# Exploring a minibinder's interface with a CRM domain-containing protein

The target, a CRM domain-containing protein: MLVWLYERCKEIPMALTKKQIKQLRAMANSLKPLFYVGKNDLTESAVNQADETIEKHELIKCAVQDGSGLTAKEAAAELAEQLNAEVVQSIGNRFVLFRRSRRDDVEHIRLVRE

The starting minibinder, 69 residues long: DLLAYLERRFEEMAAGHSARQRRKMRAMFADFQEYVEEDDFDDEEMMLAWGMFQESMQDMLAQMEAAEQ

Co-folded model of the target and the binder:
């Protein structure tokens, strides 16, 4: 019983609290876009590139270029789902994703406690 | 009310642009307004969202100018 609950909780991504989202939004304000969604939308290659980028930086700002078949909201939702990341903000043609990196050689973001 | 203030600032900025540009700018501002109203933003959150909105606006305007050439 307890082992099964532990396994299920361990598999569920920890949701960001409102305060943590607010922290990440403030941090993202100074970021430049590191990933662009272009005319080819979200190809497998583009998603793999985004995966490497978010694993290195944890918090990334992305932009959707004119000519894409996706809106920024659509691109953010789809990319976050494929990366198992959280959408922190989505405004205009830009969005921000967060995912804790498992690498020990990156600078981890220290989320505030709620 | 900060949102009312930002709407005035937006309209001041939009006045310097073409009618075609203003239509797209207003569509983006409407989305921004809905976004901040739905999530019950405080002033700090709203100012941060405003910054990102301005960045997106500048990108859209630049792309429109490039397409017209």
């Amino acid at each position: 019983m307890l082992v099964w609950l532990y396994e299920r909780c361990k598999e569920i991504p920890m949701a960001l609290t409102k305060k943590q989202i607010k922290q990440l939004r403030a941090m993202a304000n100074s970021l430049k876009p590191l990933f662009y969604v272009g005319k080819n939308d979200l190809t497998e290659s583009a998603v793999n590139q985004a995966d490497e980028t978010i694993e290195k930086h944890e918090l990334i700002k992305c932009a959707v270029q004119d000519g894409s078949g996706l809106t920024a909201k659509e691109a953010a939702a789809e990319l976050a789902e494929q990366l198992n990341a959280e959408v922190v903000q989505s405004i205009g043609n830009r969005f921000v994703l967060f995912r804790r990196s498992r690498r020990d050689d990156v600078e981890h973001i220290r989320l505030v406690r709620e | 009310d900060l949102l009312a203030y930002l709407e005035r600032r937006f309209e001041e900025m939009a006045a310097g642009h073409s009618a075609r540009q203003r239509r797209k700018m207003r569509a983006m501002f409407a989305d921004f307004q809905e976004y901040v109203e739905e999530d019950d933003f405080d002033d700090e959150e709203m100012m941060l969202a405003w910054g990102m909105f301005q960045e997106s606006m500048q990108d859209m305007l630049a792309q429109m100018e490039a397409a017209e050439q």

The site on the target spans a helix (K22, R25, A26, N29), strands (K61, V64, Q89 to I91, R94 to V96) and loops (Q65, D66, G92, N93). The binder faces it mainly with helix 3. Below, target residues are marked as such, and all others belong to the binder.

Every structure and outcome here is computed, and none comes from a measurement. Each mutant is compared with the template, the best design so far, which changes only when a mutant outscores it.

## 1. What does M52Y do?

Prediction: M52Y is inferior by the score. M52, in helix 3, nestles among target Q89, I91, R94, F95 and V96. The mutant cannot be placed reliably, but a rigid ring may fit this patch less well than flexible methionine.

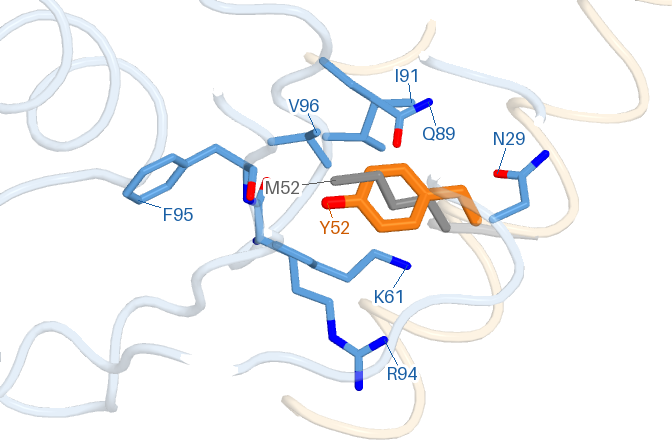
M52Y near target Q89, I91 and V96, with the old side chain gray, the new one orange and target residues blue. Only one of the repeated predictions is pictured each time, with dashes for its possible hydrogen bonds; the text goes by what most predictions agree on, which may be fewer bonds.

## 2. How does F53Y fare?

Prediction: F53Y scores about the same. In helix 3, F53 rests against target I91, which tyrosine only grazes. Close packing here seems to matter little.

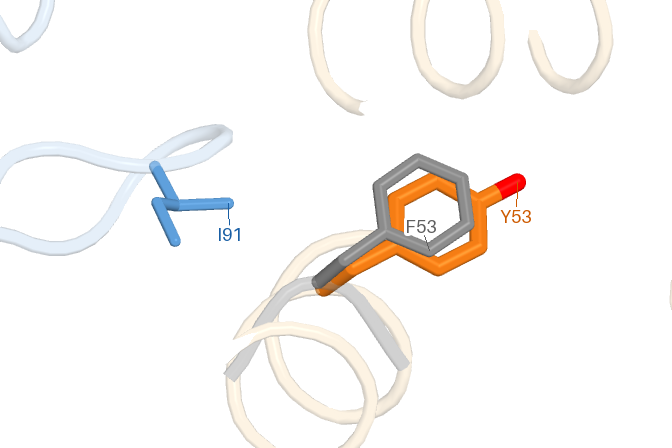
F53Y beside target I91.

## 3. What follows from M28F?

Prediction: M28F is level with the template. Phenylalanine turns a glancing contact between helix 2 and target G92 into closer packing, without evident benefit.

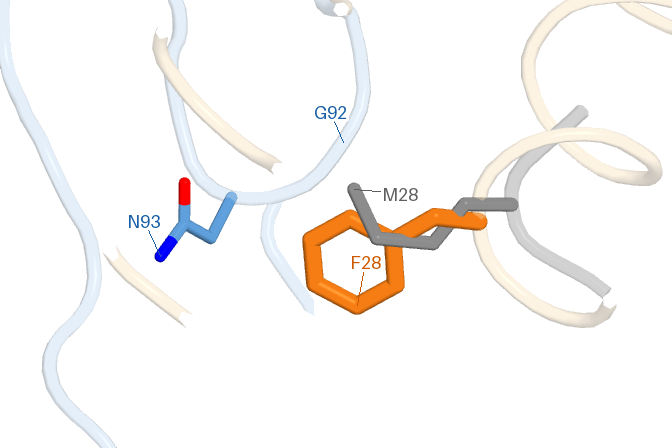
M28F near target G92 and N93.

## 4. How does D59L compare?

Prediction: D59L is expected to reduce affinity. D59, in helix 3, forms a salt bridge with target R94. Leucine has no charge to offer, a plausible cause, although the mutant's placement is uncertain.

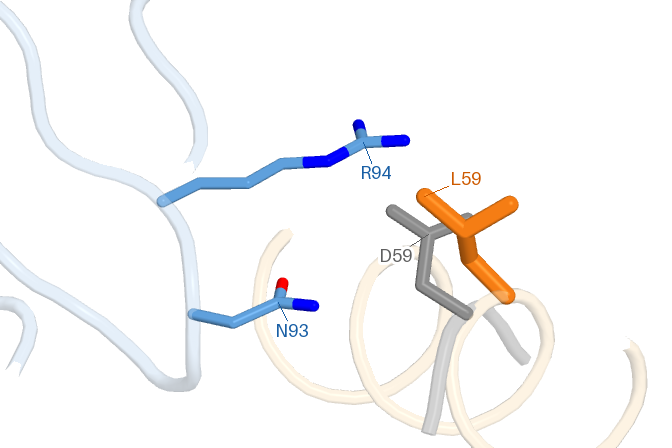
D59L with target N93 and R94.

## 5. What happens with D39K + S56Q?

Prediction: D39K + S56Q is inferior by the score. D39, in helix 2, skims target K18 and R25. S56, in helix 3, lies against target G92 and hydrogen-bonds to target N93 and the backbone of target I91 and N93.

No dependable binding geometry emerges. Lysine may be repelled, or glutamine may be too long for serine's bonds, but their effects cannot be separated.

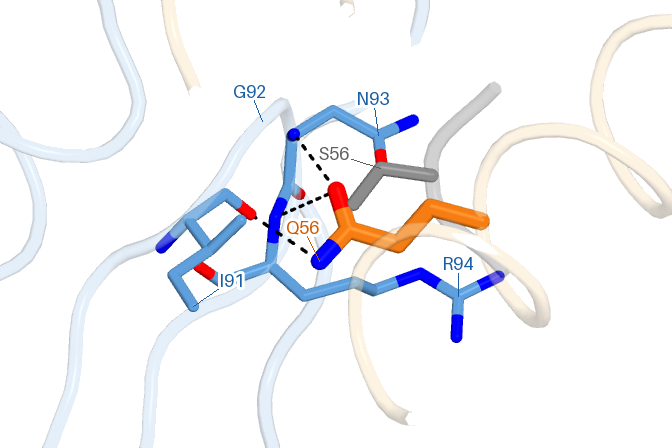
S56Q beside target I91, G92 and N93.

## 6. What does E55N change?

Prediction: E55N is expected to reduce affinity. E55, in helix 3, pairs with the positive charges of target K61 and R94. Neutral asparagine cannot form these salt bridges, but with the mutant's position unresolved, the cause stays open.

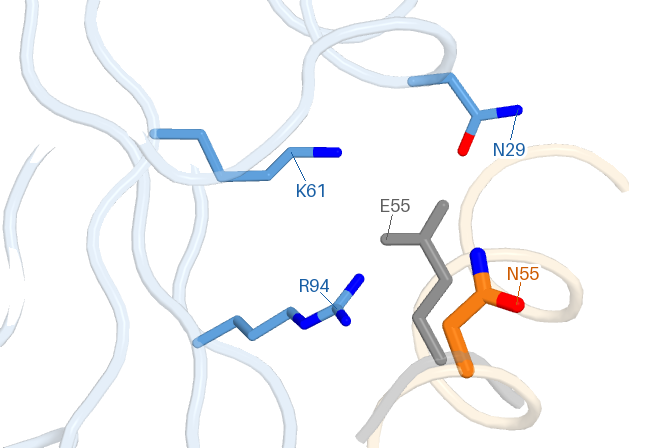
E55N near target K61 and R94.

## 7. Does Q63E make a difference?

Prediction: Q63E leaves the score essentially unchanged. Q63, late in helix 3, touches target D66 and hydrogen-bonds to its backbone. Glutamate keeps the packing, loses the bond and brings like charges together, at no apparent cost.

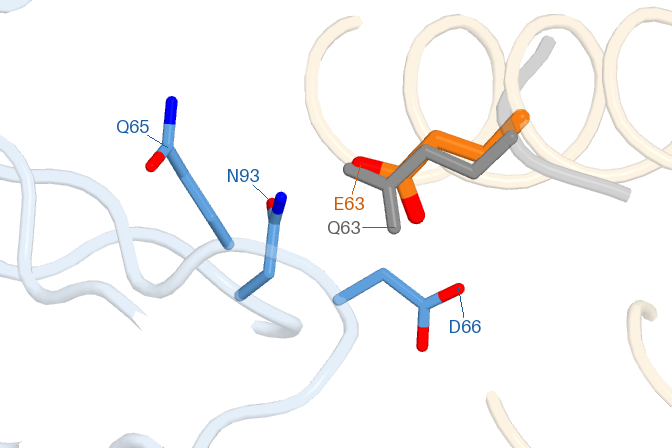
Q63E beside target Q65 and D66.

## 8. How does E45K + A49M fare?

Prediction: by the score, E45K + A49M is inferior. In helix 3, E45 lies against target K22 and forms a salt bridge with target R25, while A49 brushes target Q89 and I91. Charge repulsion or crowding could be responsible, but the modelled complex is too uncertain to say.

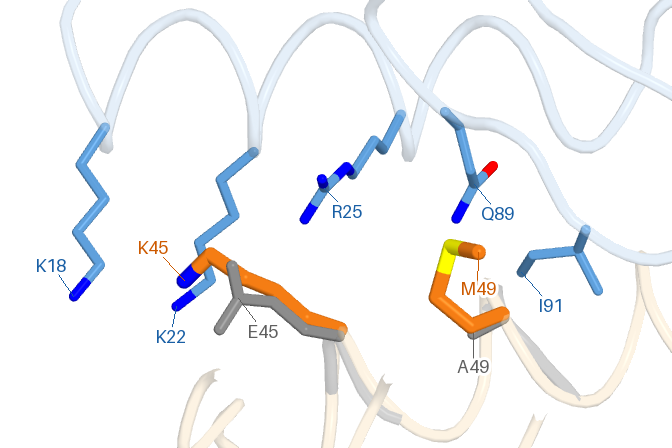
E45K + A49M laid onto the template's pose, near target K22, R25, Q89 and I91.

## 9. What about E55W?

Prediction: E55W is expected to reduce affinity. The salt bridges to target K61 and R94 are no longer possible, and the binder has no clear placement. A bulky ring may sit poorly between these charged residues.

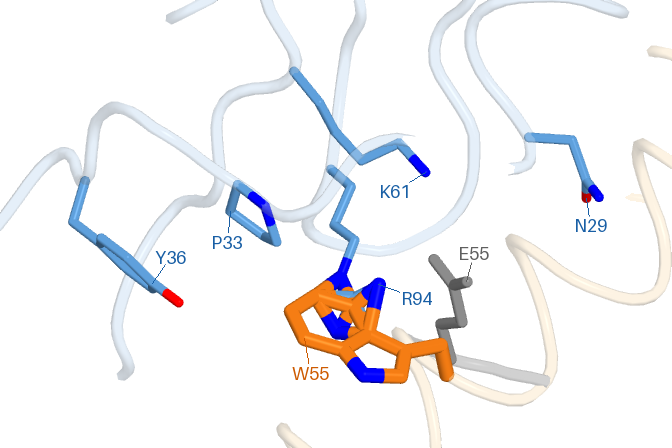
E55W among target N29, K61 and R94.

## 10. What does D42L do?

Prediction: D42L scores much like the template. This loop residue gives up its salt bridge to target K22. Possibly in compensation, the D40 backbone hydrogen-bonds to that lysine, and Y35 gains packing with target R25 and a hydrogen bond to target Q89.

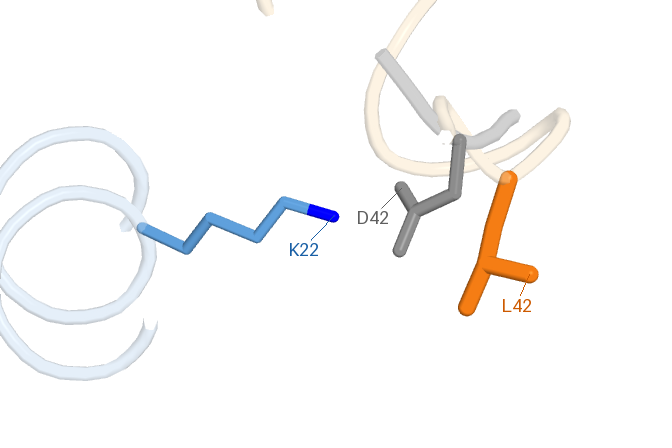
D42L near target K22.

## 11. How does G51N compare?

Prediction: G51N is superior by the score. G51, in helix 3, hardly reaches target N29, whereas asparagine hydrogen-bonds to it. Amides both donate and accept hydrogen bonds, so this pairing may explain the gain. The mutant becomes the template.

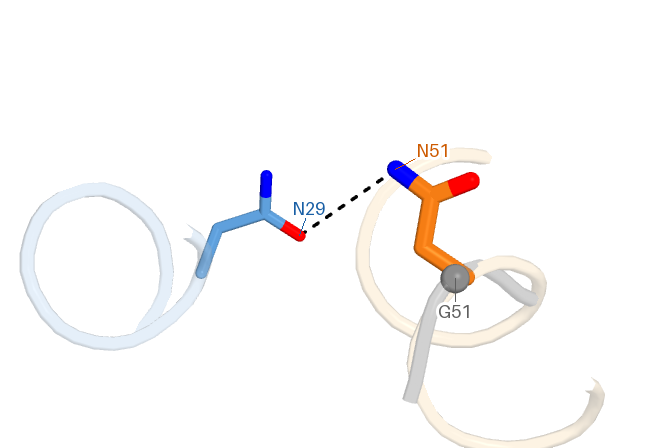
G51N beside target N29.

## 12. What follows from E45Y?

Prediction: E45Y is far inferior by the score. In this template E45 leans on target K22, and the mutant finds no convincing fit. As with the earlier lysine, removing an acid beside a positively charged target helix may hurt, and the ring could add crowding.

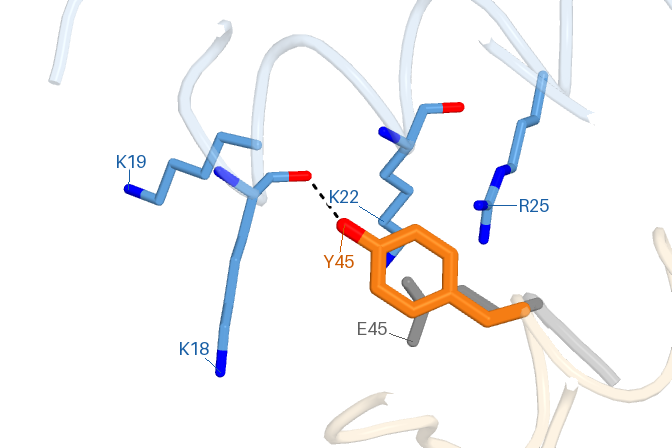
E45Y near target K18, K19, K22 and R25.

## 13. What does N51L change?

Prediction: N51L is expected to reduce affinity. Leucine is similar in size but loses the hydrogen bond to target N29, suggesting that polarity matters here. M52 also loses contact with target V96, and D59 its hydrogen bond to target N93.

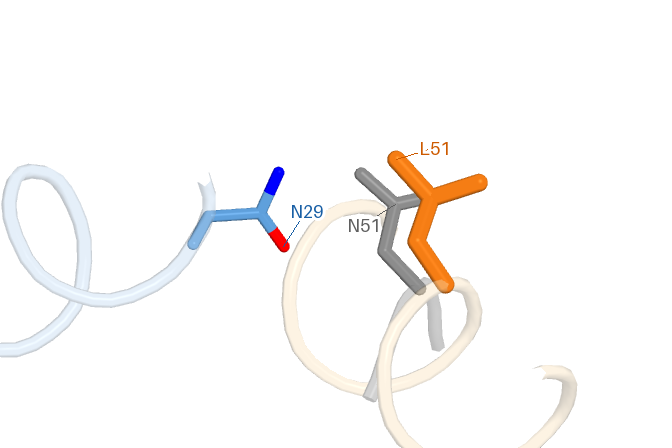
N51L beside target N29.

## 14. What happens with L48D + Q63E?

Prediction: L48D + Q63E is expected to enhance affinity. L48, in helix 3, sits against target R25, A26 and N29. Aspartate keeps the last two contacts and hydrogen-bonds to target N29, while N51 loses that bond. E63 adds a hydrogen bond to the backbone of target D66, despite their like charges.

Q63E alone was neutral on an earlier template, which hints at a role for D48, but neither is isolated on this one. Both carry forward.

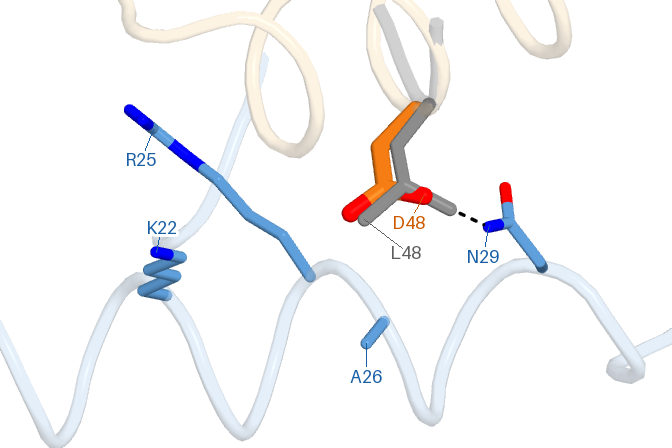
L48D with target R25, A26 and N29.

## 15. Does K24R make a difference?

Prediction: K24R has no appreciable effect on the score. Neither side chain at this helix 2 position makes lasting contact with the target, and the charge is conserved.

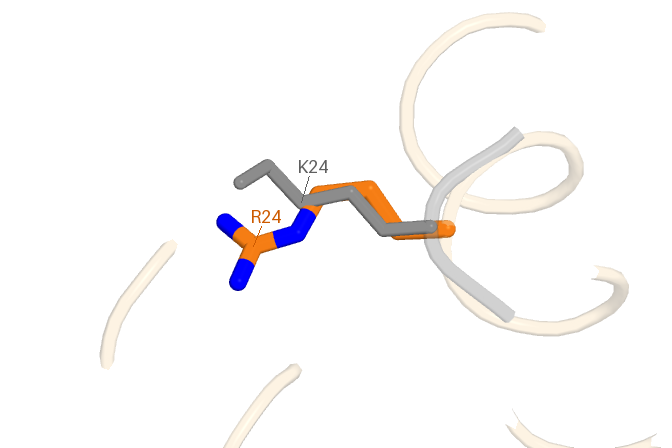
K24R, with no target residue close enough to draw.

## 16. How does D48I fare?

Prediction: D48I is superior by the score. Isoleucine covers target R25, A26 and N29, and N51 takes back the hydrogen bond to target N29. Nonpolar packing at 48 and polar bonding at 51 may divide the work well, though leucine made the same contacts, so they do not explain the whole ranking. I48 joins the template.

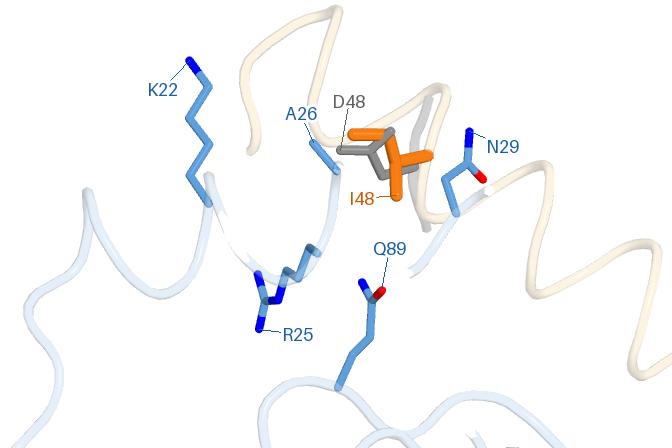
D48I with target R25, A26 and N29.

## 17. What about E55G?

Prediction: E55G is on a par with the template. The salt bridges to target K61 and R94 vanish, as does one between E44 and target K22, while S56 gains a hydrogen bond to the backbone of target R94.

Lost charge alone therefore seems unable to explain the asparagine and tryptophan results. Those side chains may bring their own penalties, or this template may be more forgiving. E55 stays.

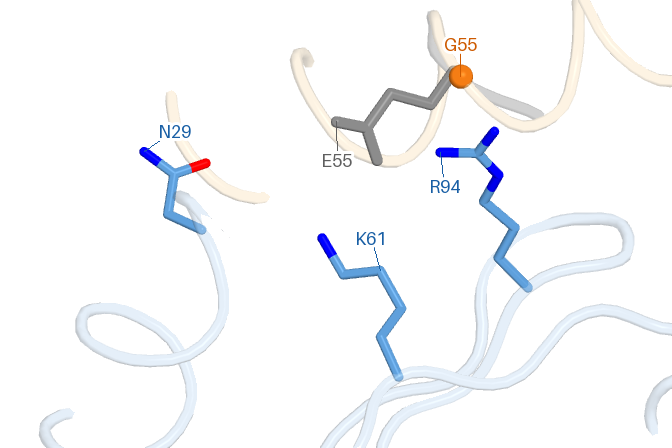
E55G near target K61 and R94.

## 18. What does M28Y do?

Prediction: M28Y is expected to reduce affinity. Tyrosine settles against target G92 and Y35 gains contact with target Q89, but E44 loses its salt bridge to target K22. Phenylalanine packed similarly without penalty on an earlier template, so the hydroxyl may be unwelcome, though the contacts do not settle this.

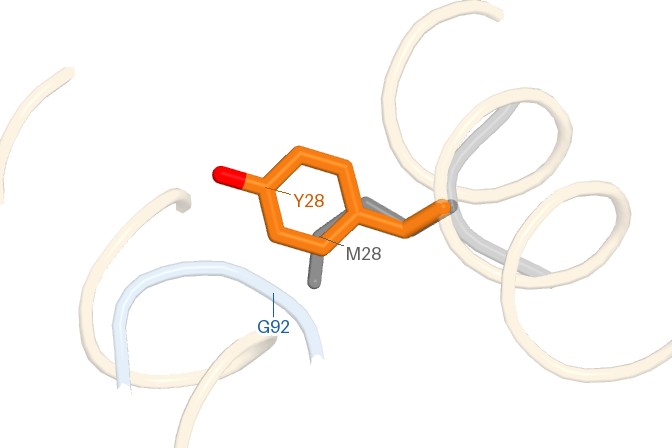
M28Y beside target G92.

## 19. How does Y35I compare?

Prediction: Y35I scores about the same. Y35, in helix 2, hydrogen-bonds to target R25 and rests on target I91. Isoleucine only skims target S90 and I91, so tyrosine's contacts appear dispensable.

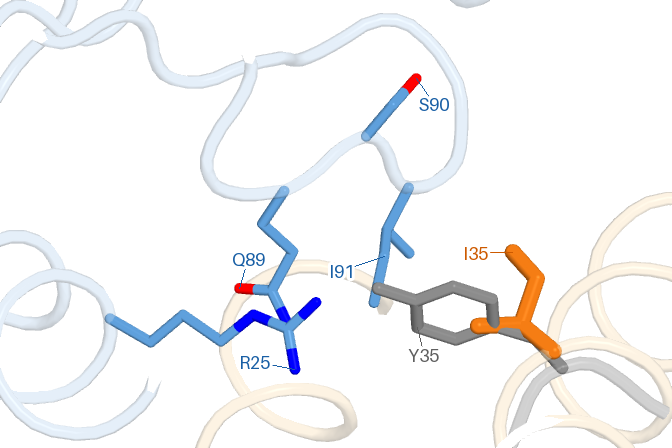
Y35I near target R25, S90 and I91.

## The resulting design

The best design carries G51N + L48I + Q63E and is far superior to the start by the score, with a confidently predicted interface.

Its sequence: DLLAYLERRFEEMAAGHSARQRRKMRAMFADFQEYVEEDDFDDEEMMIAWNMFQESMQDMLAEMEAAEQ

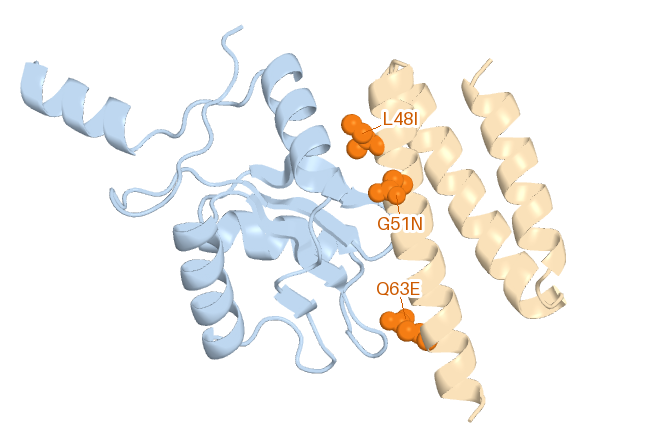
The final complex, with the target pale blue, the binder pale orange and the side chains of I48, N51 and E63 as orange spheres.

## What does this target want from a binder?

The predictions favor an interface carried by helix 3. Facing the target's helix, they favor glutamate at 45 near target K22, isoleucine at 48 over target R25, A26 and N29, and a hydrogen-bonding amide at 51 for target N29. Facing the strands, they favor flexible, nonpolar methionine at 52 and an acid at 59 for target R94. Small, polar S56 looks worth keeping, although it is changed only in a pair, and E63 has no demonstrated benefit alone.

They disfavor tyrosine at 28, 52 and especially 45, leucine at 51 or 59, and asparagine or tryptophan at 55, where glycine is tolerated. Both pairs that turn an acid into lysine near the target's basic helix also lose ground. Positions 24, 35, 42 and 53 accept the substitutions tried, with no predicted gain.